# Designing a minibinder against a BrnT family toxin

The binder covers a stretch of β-strand on the target, a BrnT family toxin from Actinomycetes, along with one face of a nearby helix. This surface mixes exposed hydrophobic side chains with arginines, lysines and a few acids.

Target sequence: MYYDEGVGYRPIQWTERSEEHIARHGVTPEEVEEVVFSRPQWEALGRDDSTLVYGTTDAGRYLLVVLADSVAESEAWYVATARDMTQRERKLFVQKAR

Starting binder, 81 residues: MSMREVYRRLRRLEREYGVEDLDDLFYVDGEEFIPIDREYMAELYEILEYVERNGASKEEFIRLKRSFREKVLRRWREAEQ

Predicted complex (target, then binder):
């Protein structure tokens, strides 16, 4: 049964470049998927038509994931970056996440 | 209405008024990125509705955009407190 809600209605198209980029922040593809496909999360608009997803990993790590439309696949996300939340972002996340 | 659609509408008006990049909605001091969520975008939507319905002057559009930006900055800074 397909259920389209929030950012979880699209799969992530991983590339070697996107995996290498997030690795610079010590973030794995598994952690990104935990944030994007689980609740609670907080969604916001990013620059250049991107979508920001704030959430926690299964281990309790607070991440920001930045998604863009995949150029290669029209119904998929491309992960532009992922990193730990700043302190200010974390405070807002706790207030807003659902 | 989606947040991305409201943003694209703002960019279209900025181009029409010839004031693109006058104020950067997403940055504080050129470094700190501000997440703009649905609550902020709803406020922006009301400004855009007003402008399009009433035919604001260039100067009025600039003032409304700056006022909105100052409100966003105040809320962002208060969240750090």
């Amino acid at each position: 049964m397909y259920y389209d809600e929030g950012v979880g209605y699209r799969p992530i198209q991983w590339t070697e470049r996107s995996e290498e980029h997030i690795a610079r922040h010590g973030v794995t593809p598994e952690e990104v998927e935990e944030v994007v496909f689980s609740r609670p999360q907080w969604e916001a608009l990013g620059r250049d038509d991107s979508t920001l997803v704030y959430g926690t990993t299964d281990a309790g790590r607070y991440l920001l994931v930045v998604l863009a439309d995949s150029v290669a696949e029209s119904e998929a996300w491309y992960v532009a970056t992922a990193r730990d939340m700043t302190q200010r972002e974390r405070k807002l996340f706790v207030q807003k996440a659902r | 209405m989606s947040m991305r659609e409201v943003y694209r509408r703002l960019r279209r008006l900025e181009r029409e008024y010839g004031v693109e990049d006058l104020d950067d909605l997403f940055y504080v001091d050129g470094e700190e990125f501000i997440p703009i969520d649905r609550e902020y975008m709803a406020e922006l939507y009301e400004i855009l509705e007003y402008v399009e319905r009433n035919g604001a002057s260039k100067e009025e559009f600039i003032r409304l955009k700056r006022s909105f930006r100052e409100k966003v900055l105040r809320r962002w800074r208060e969240a750090e407190q």

The binder's first helix meets the strand around target Leu45, a long loop runs past target Trp42 and Arg47, and the third helix lies against target Arg88 and Leu92. Every structure and outcome here is computed, with nothing measured in a lab. Substitutions are always in the binder, and each variant is built on and compared with the best design so far.

## 1. M3Y/W76Y

Binder Met3 rests on target Glu43 and Ala44, and binder Trp76 on target Arg88 and Leu92. The pair is predicted to weaken binding. No reliable binding pose emerges, so neither tyrosine can be singled out.

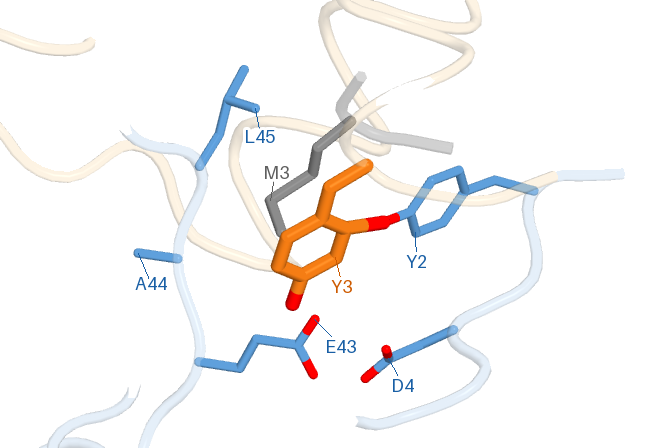
M3Y near target Glu43, Ala44 and Leu45, with the old side chain gray, the new one orange and target residues blue. Here and below, any dashes link polar atoms that lie close in one sampled model; only those that persist from model to model count as bonds in the text.

## 2. R4H/A79Y

Binder Arg4 touches target Leu45 and forms salt bridges with target Asp49 and Asp69, while binder Ala79 touches target Leu92. With both substitutions in, predicted affinity is about the same. His4 hydrogen-bonds to target Asp49 and Thr51, perhaps offsetting the lost salt bridges, and Tyr79 also reaches target Gln95.

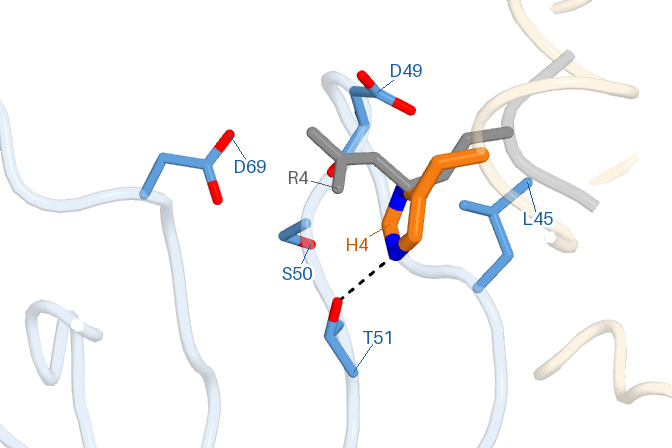
R4H with target Leu45, Asp49, Thr51 and Asp69.

## 3. F26L/A79H

Binder Phe26 covers target Leu45, Gly46 and Arg47, and binder Ala79 meets target Leu92. Making these substitutions would probably leave binding much as it is. Leu26 loses Gly46 but keeps its other partners, and His79 adds a hydrogen bond to target Gln95. Both positions seem tolerant.

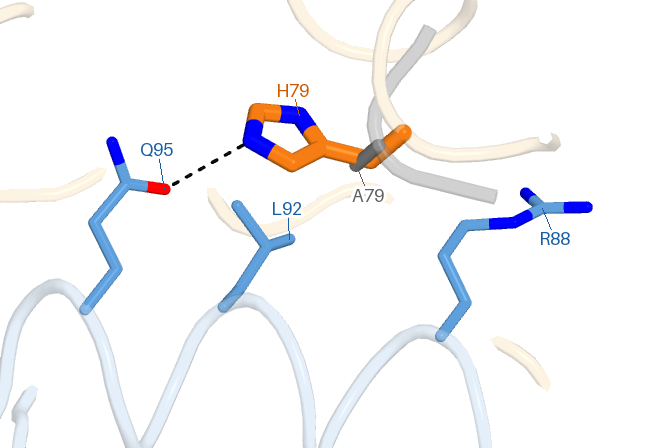
A79H with target Arg88, Leu92 and Gln95.

## 4. G30S/E32G

Binder Gly30 has no lasting target contact, while binder Glu32 pairs with target Arg88. Compared with the best design so far, predicted affinity hardly changes. Neither new residue engages the target, suggesting that this salt bridge is dispensable.

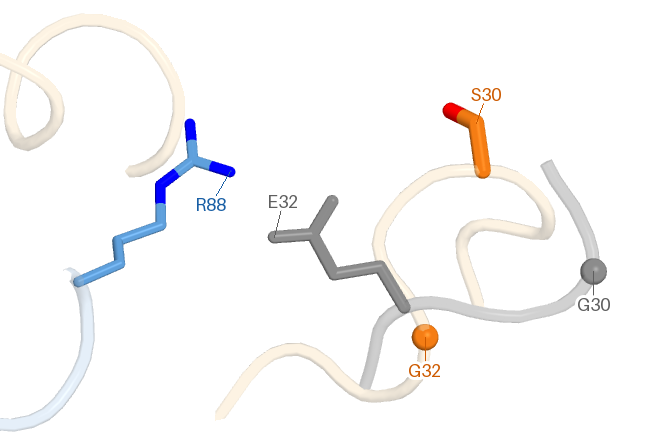
E32G and G30S with target Arg88.

## 5. D37Q/E80D

Binder Asp37 hydrogen-bonds to target Trp42 and pairs with target Lys96, and binder Glu80 pairs with target Arg88. The substitutions weaken predicted binding, and the binder's placement becomes uncertain. Removing one charge and shortening the other's reach could each contribute.

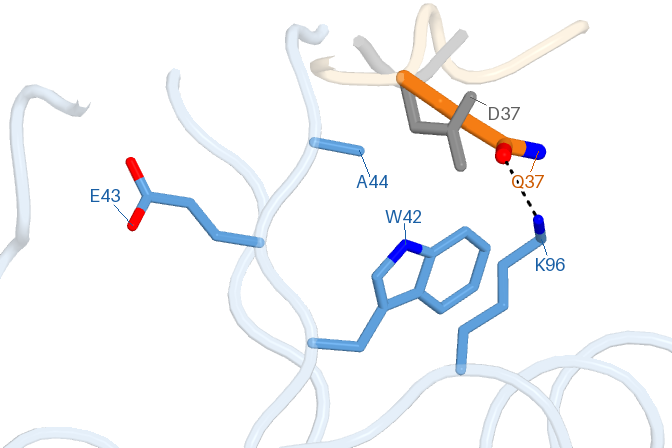
D37Q with target Trp42, Ala44 and Lys96.

## 6. F33Y/I47A

Binder Phe33 lies against target Gly46, Arg47 and Leu52, while binder Ile47 makes no regular target contact. Once both are replaced, affinity is expected to stay about level. Tyr33 keeps the packing and adds a hydrogen bond to the backbone of target Leu45, to no evident benefit. The starting design remains the best so far.

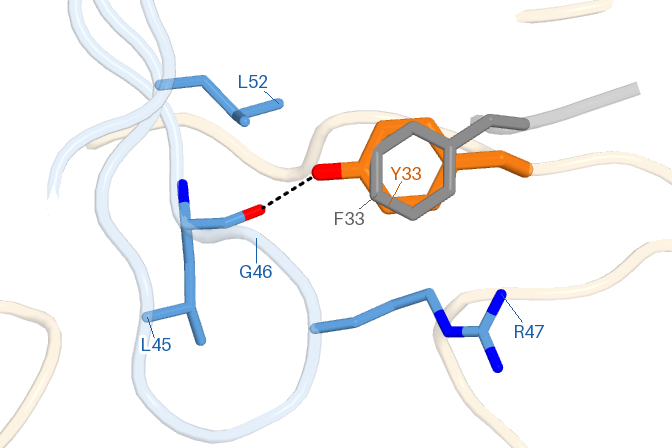
F33Y with target Leu45, Gly46, Arg47 and Leu52.

## 7. F33Y/P35I

Binder Phe33 again gives up its ring for tyrosine's, and binder Pro35, which sits on target Trp42 and Tyr54, becomes isoleucine. Binding would probably improve, and both substitutions are carried forward. Ile35 keeps the same aromatic partners, Tyr33 loses steady contact, and binder Arg4 picks up target Ser50. These contacts do not readily explain the gain.

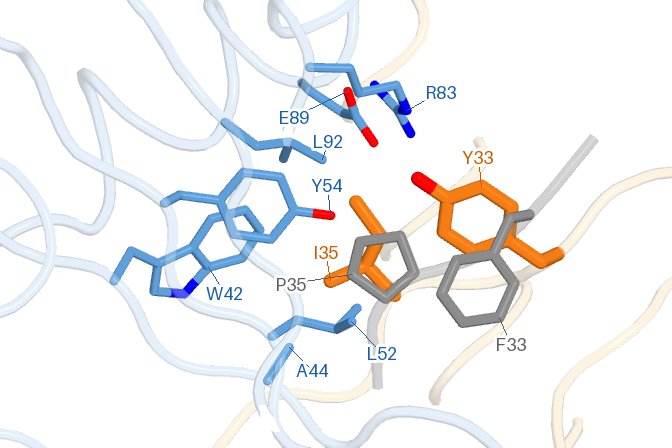
P35I and F33Y with target Trp42, Leu52 and Tyr54.

## 8. M3Y/D24N

Binder Met3 contacts target Glu43 and Ala44, and binder Asp24 now only grazes target Arg47. This variant shows a large predicted loss of affinity. Tyr3 spreads onto target Tyr2 and Leu45, Asn24 loses contact, and binder Arg4 drops its hydrogen bond to the backbone of target Asp49. The bulky ring may displace the first helix, though the lost charge could also matter.

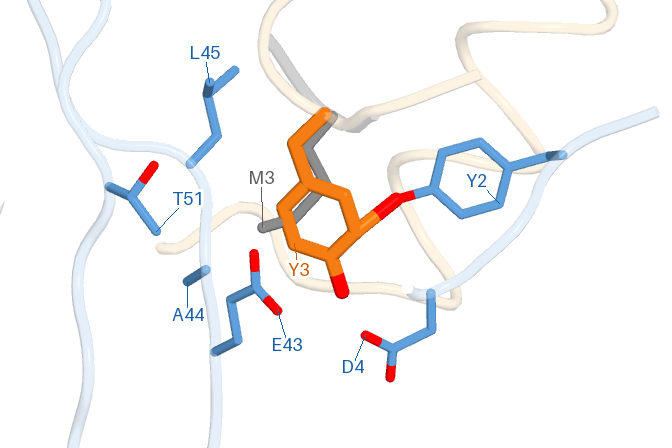
M3Y with target Tyr2, Glu43, Ala44 and Leu45.

## 9. E32D/I35P

Binder Glu32 pairs with target Arg88, and binder Ile35 rests on target Trp42 and Tyr54. The substitutions strengthen predicted binding and are kept, restoring the original proline. Asp32 pairs with target Arg83 and makes a backbone hydrogen bond to target Arg47, while binder Tyr33 settles onto target Leu52 and Val66. The shorter acid, the more rigid proline or both may seat the loop better.

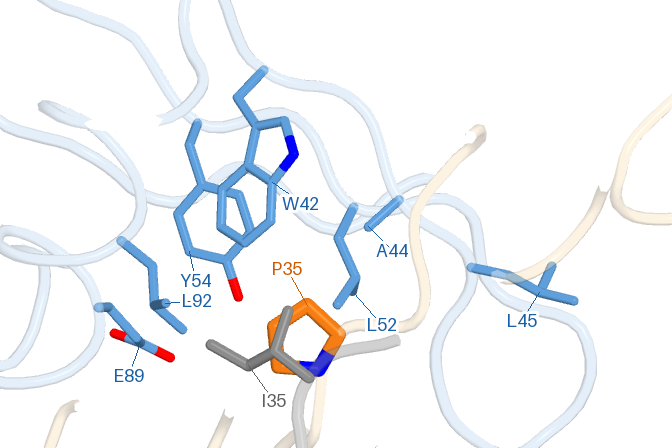
I35P with target Trp42 and Tyr54.

## 10. Y7L/Y33L

Binder Tyr7 touches target Leu45, and binder Tyr33 covers target Arg47, Leu52 and Val66. With leucine at both positions, computed affinity is lower. Leu7 keeps its contact, but Leu33 only skims the patch, which may need a ring's reach. Binder Arg4 also loses its salt bridges.

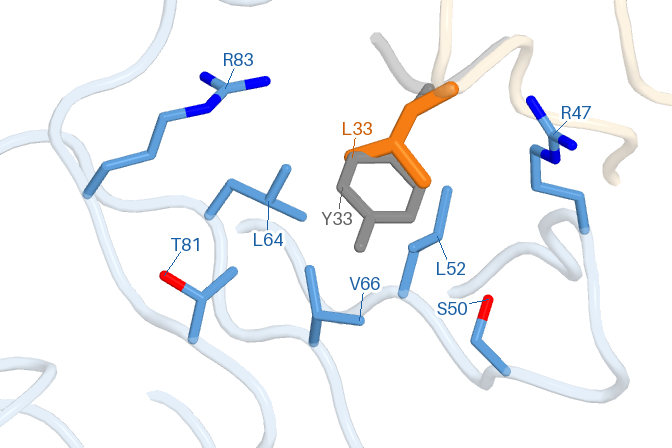
Y33L with target Arg47, Leu52, Leu64 and Val66.

## 11. E31R/R38E

Binder Glu31 now pairs with target Arg88, while binder Arg38 sits near the like charge of target Arg98. Reversing both charges would probably compromise binding severely. Arg31 finds no partner, Glu38 touches target Tyr2, and binder Met41 leaves target Leu45. Losing an acid beside an arginine-rich surface is a plausible contributor.

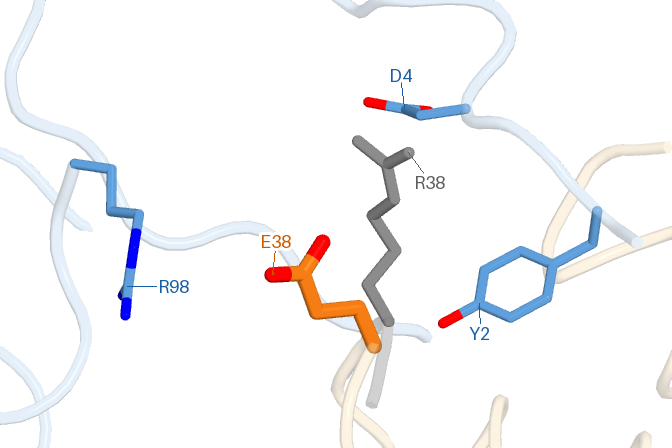
R38E with target Tyr2, Asp4 and Arg98.

## 12. E31R/E80Q

Binder Glu31 and Glu80 both form salt bridges with target Arg88. Against the best design so far, this variant loses predicted affinity. Arg31 makes a backbone hydrogen bond to target Arg83 but brings like charges together, and Gln80 keeps only its packing. Binder Asp29 takes over pairing with Arg88, apparently without making up the difference.

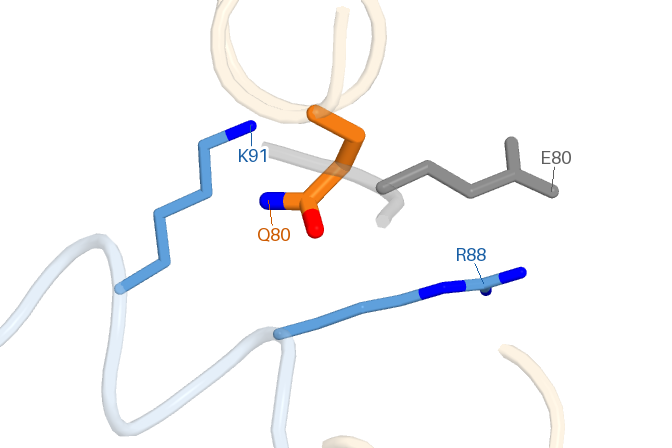
E80Q with target Arg88 and Lys91.

## 13. I34P/E80M

Binder Ile34 brushes target Leu45 and Gly46, and binder Glu80 pairs with target Arg88. The substitutions are predicted to weaken binding. Met80 trades the salt bridge for contacts with target Lys91 and Leu92, Pro34 loses contact, and binder Tyr33 leaves target Leu52. Proline here may distort the loop.

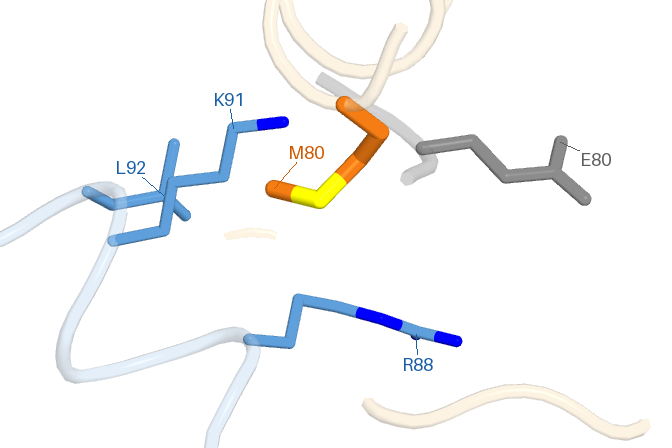
E80M with target Arg88, Lys91 and Leu92, the old binder overlaid on the new pose.

## 14. I34L/A79V

Binder Ile34 lightly contacts target Leu45 and Gly46, and binder Ala79 meets target Arg88 and Leu92. Once both are substituted, predicted affinity is higher, and both are carried forward. Val79 adds target Lys91, while Leu34 also grazes target Leu52. Binder Arg4 exchanges its salt bridges for hydrogen bonds to target Ser50 and Thr51. Snugger packing may help, though neither substitution is tested alone.

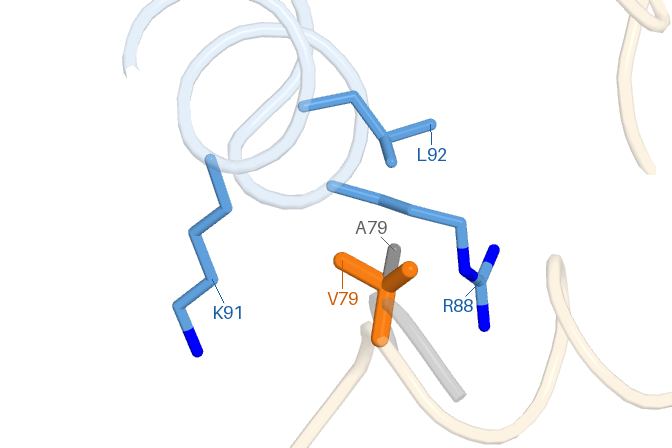
A79V with target Arg88, Lys91 and Leu92.

## 15. L34F/R77D

Binder Leu34 skims target Leu45, Gly46 and Leu52, and binder Arg77 just reaches target Arg88. These substitutions would probably impair binding badly. Neither new residue holds a target contact, and binder Arg4 loses its hydrogen bonds to target Ser50 and Thr51. Such light original contacts explain little, so the binder's own shape may be affected.

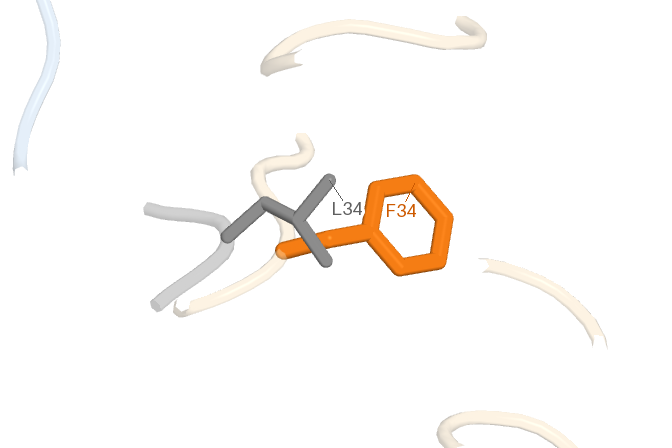
L34F, with no target residue close enough to draw.

## 16. Y33E/P35R

Binder Tyr33 covers target Arg47, Leu52, Leu64 and Val66, and binder Pro35 sits on target Trp42 and Tyr54. The variant shows a steep drop in predicted affinity. Glu33 pairs with Arg47 but abandons the hydrophobic patch, and Arg35 pairs with target Glu89 while approaching the like charge of target Arg83. Salt bridges seem a poor substitute for nonpolar fit here.

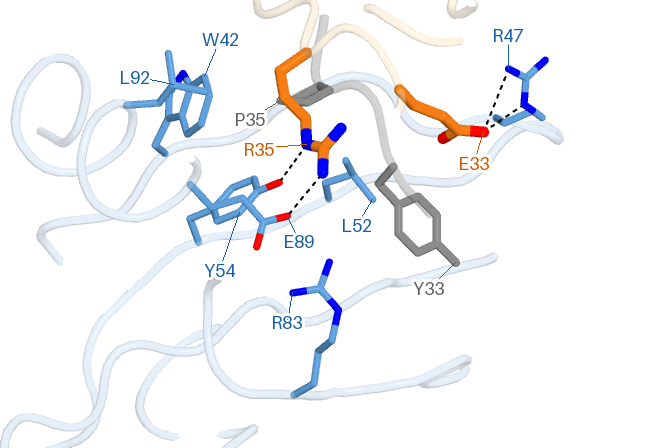
P35R and Y33E with target Trp42, Arg47, Tyr54, Arg83 and Glu89.

## 17. S2F/E80L

Binder Ser2 grazes target Asp4, and binder Glu80 now leans on target Arg88 without a salt bridge. The pair leaves predicted binding essentially unchanged and is not kept. Phe2 makes no lasting contact, while Leu80 touches target Gln87 and Arg88, so packing may suffice at this position.

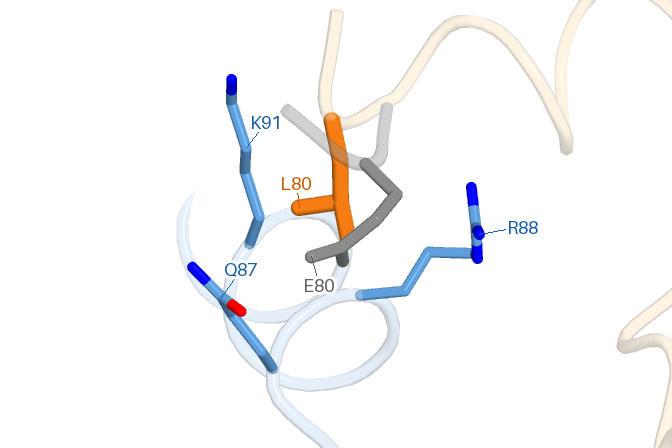
E80L with target Gln87, Arg88 and Lys91.

## 18. I36R/W76Y

Binder Ile36 makes a backbone-to-backbone hydrogen bond with target Leu45. Binder Trp76 lies on target Arg88 and Leu92, with a backbone hydrogen bond to the former. With both replaced, predicted affinity is far lower. The complex has no dependable pose, possibly because both parts of the interface are disturbed at once.

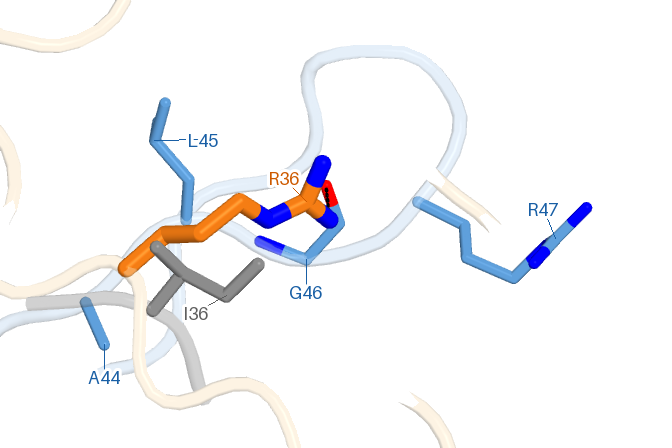
I36R with target Ala44, Leu45, Gly46 and Arg47.

## 19. D32Q/W76Y

Binder Asp32 engages target Arg47 and Arg83, and binder Trp76 lies on target Arg88 and Leu92. Making these substitutions would probably compromise binding heavily. Gln32 gives up both partners for a hydrogen bond to Arg88, while Tyr76 keeps the packing but loses the backbone hydrogen bond. Either the missing charge or the smaller ring could be responsible.

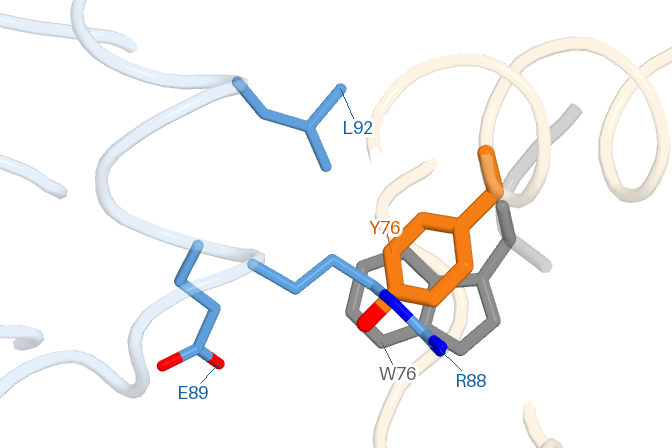
W76Y with target Arg88, Glu89 and Leu92.

## The best design and what the target wants

Variant 14 is the best overall, differing from the start by E32D/F33Y/I34L/A79V. Its predicted binding is far better, and its interface is modelled with confidence.

Final sequence: MSMREVYRRLRRLEREYGVEDLDDLFYVDGEDYLPIDREYMAELYEILEYVERNGASKEEFIRLKRSFREKVLRRWREVEQ

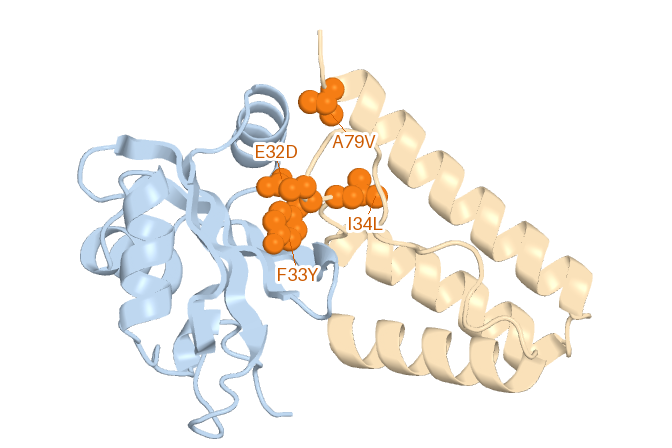
The final complex, with the target pale blue, the binder pale orange and side chains that differ from the start as orange spheres.

Since substitutions came in pairs, individual preferences are inferences. In the binder's loop, the predictions favor a short acid at 32 facing target Arg83, and an aromatic ring at 33 over target Leu52, Leu64 and Val66. They favor leucine at 34, and proline or isoleucine at 35 against target Trp42 and Tyr54. Binder Ile36 holds the backbone of target Leu45. Acids at binder 37 and 39 meet target Lys96, and one at 31 meets target Arg88.

At the ends of the interface, the predictions favor binder Met3 on the strand, a hydrogen-bonding side chain at 4 near target Asp49 and Thr51, and binder Trp76 and Val79 on target Arg88 and Leu92. Binder positions 26 and 79 look tolerant, and 80 accepts leucine in the final design.

The changes to avoid, each seen only in variants with weaker predicted binding, include tyrosine at binder 3 or 76, arginine at 31, 35 or 36, leucine or glutamate at 33, and proline or phenylalanine at 34. Overall, the predictions favor close nonpolar packing bordered by acids that face the target's basic residues.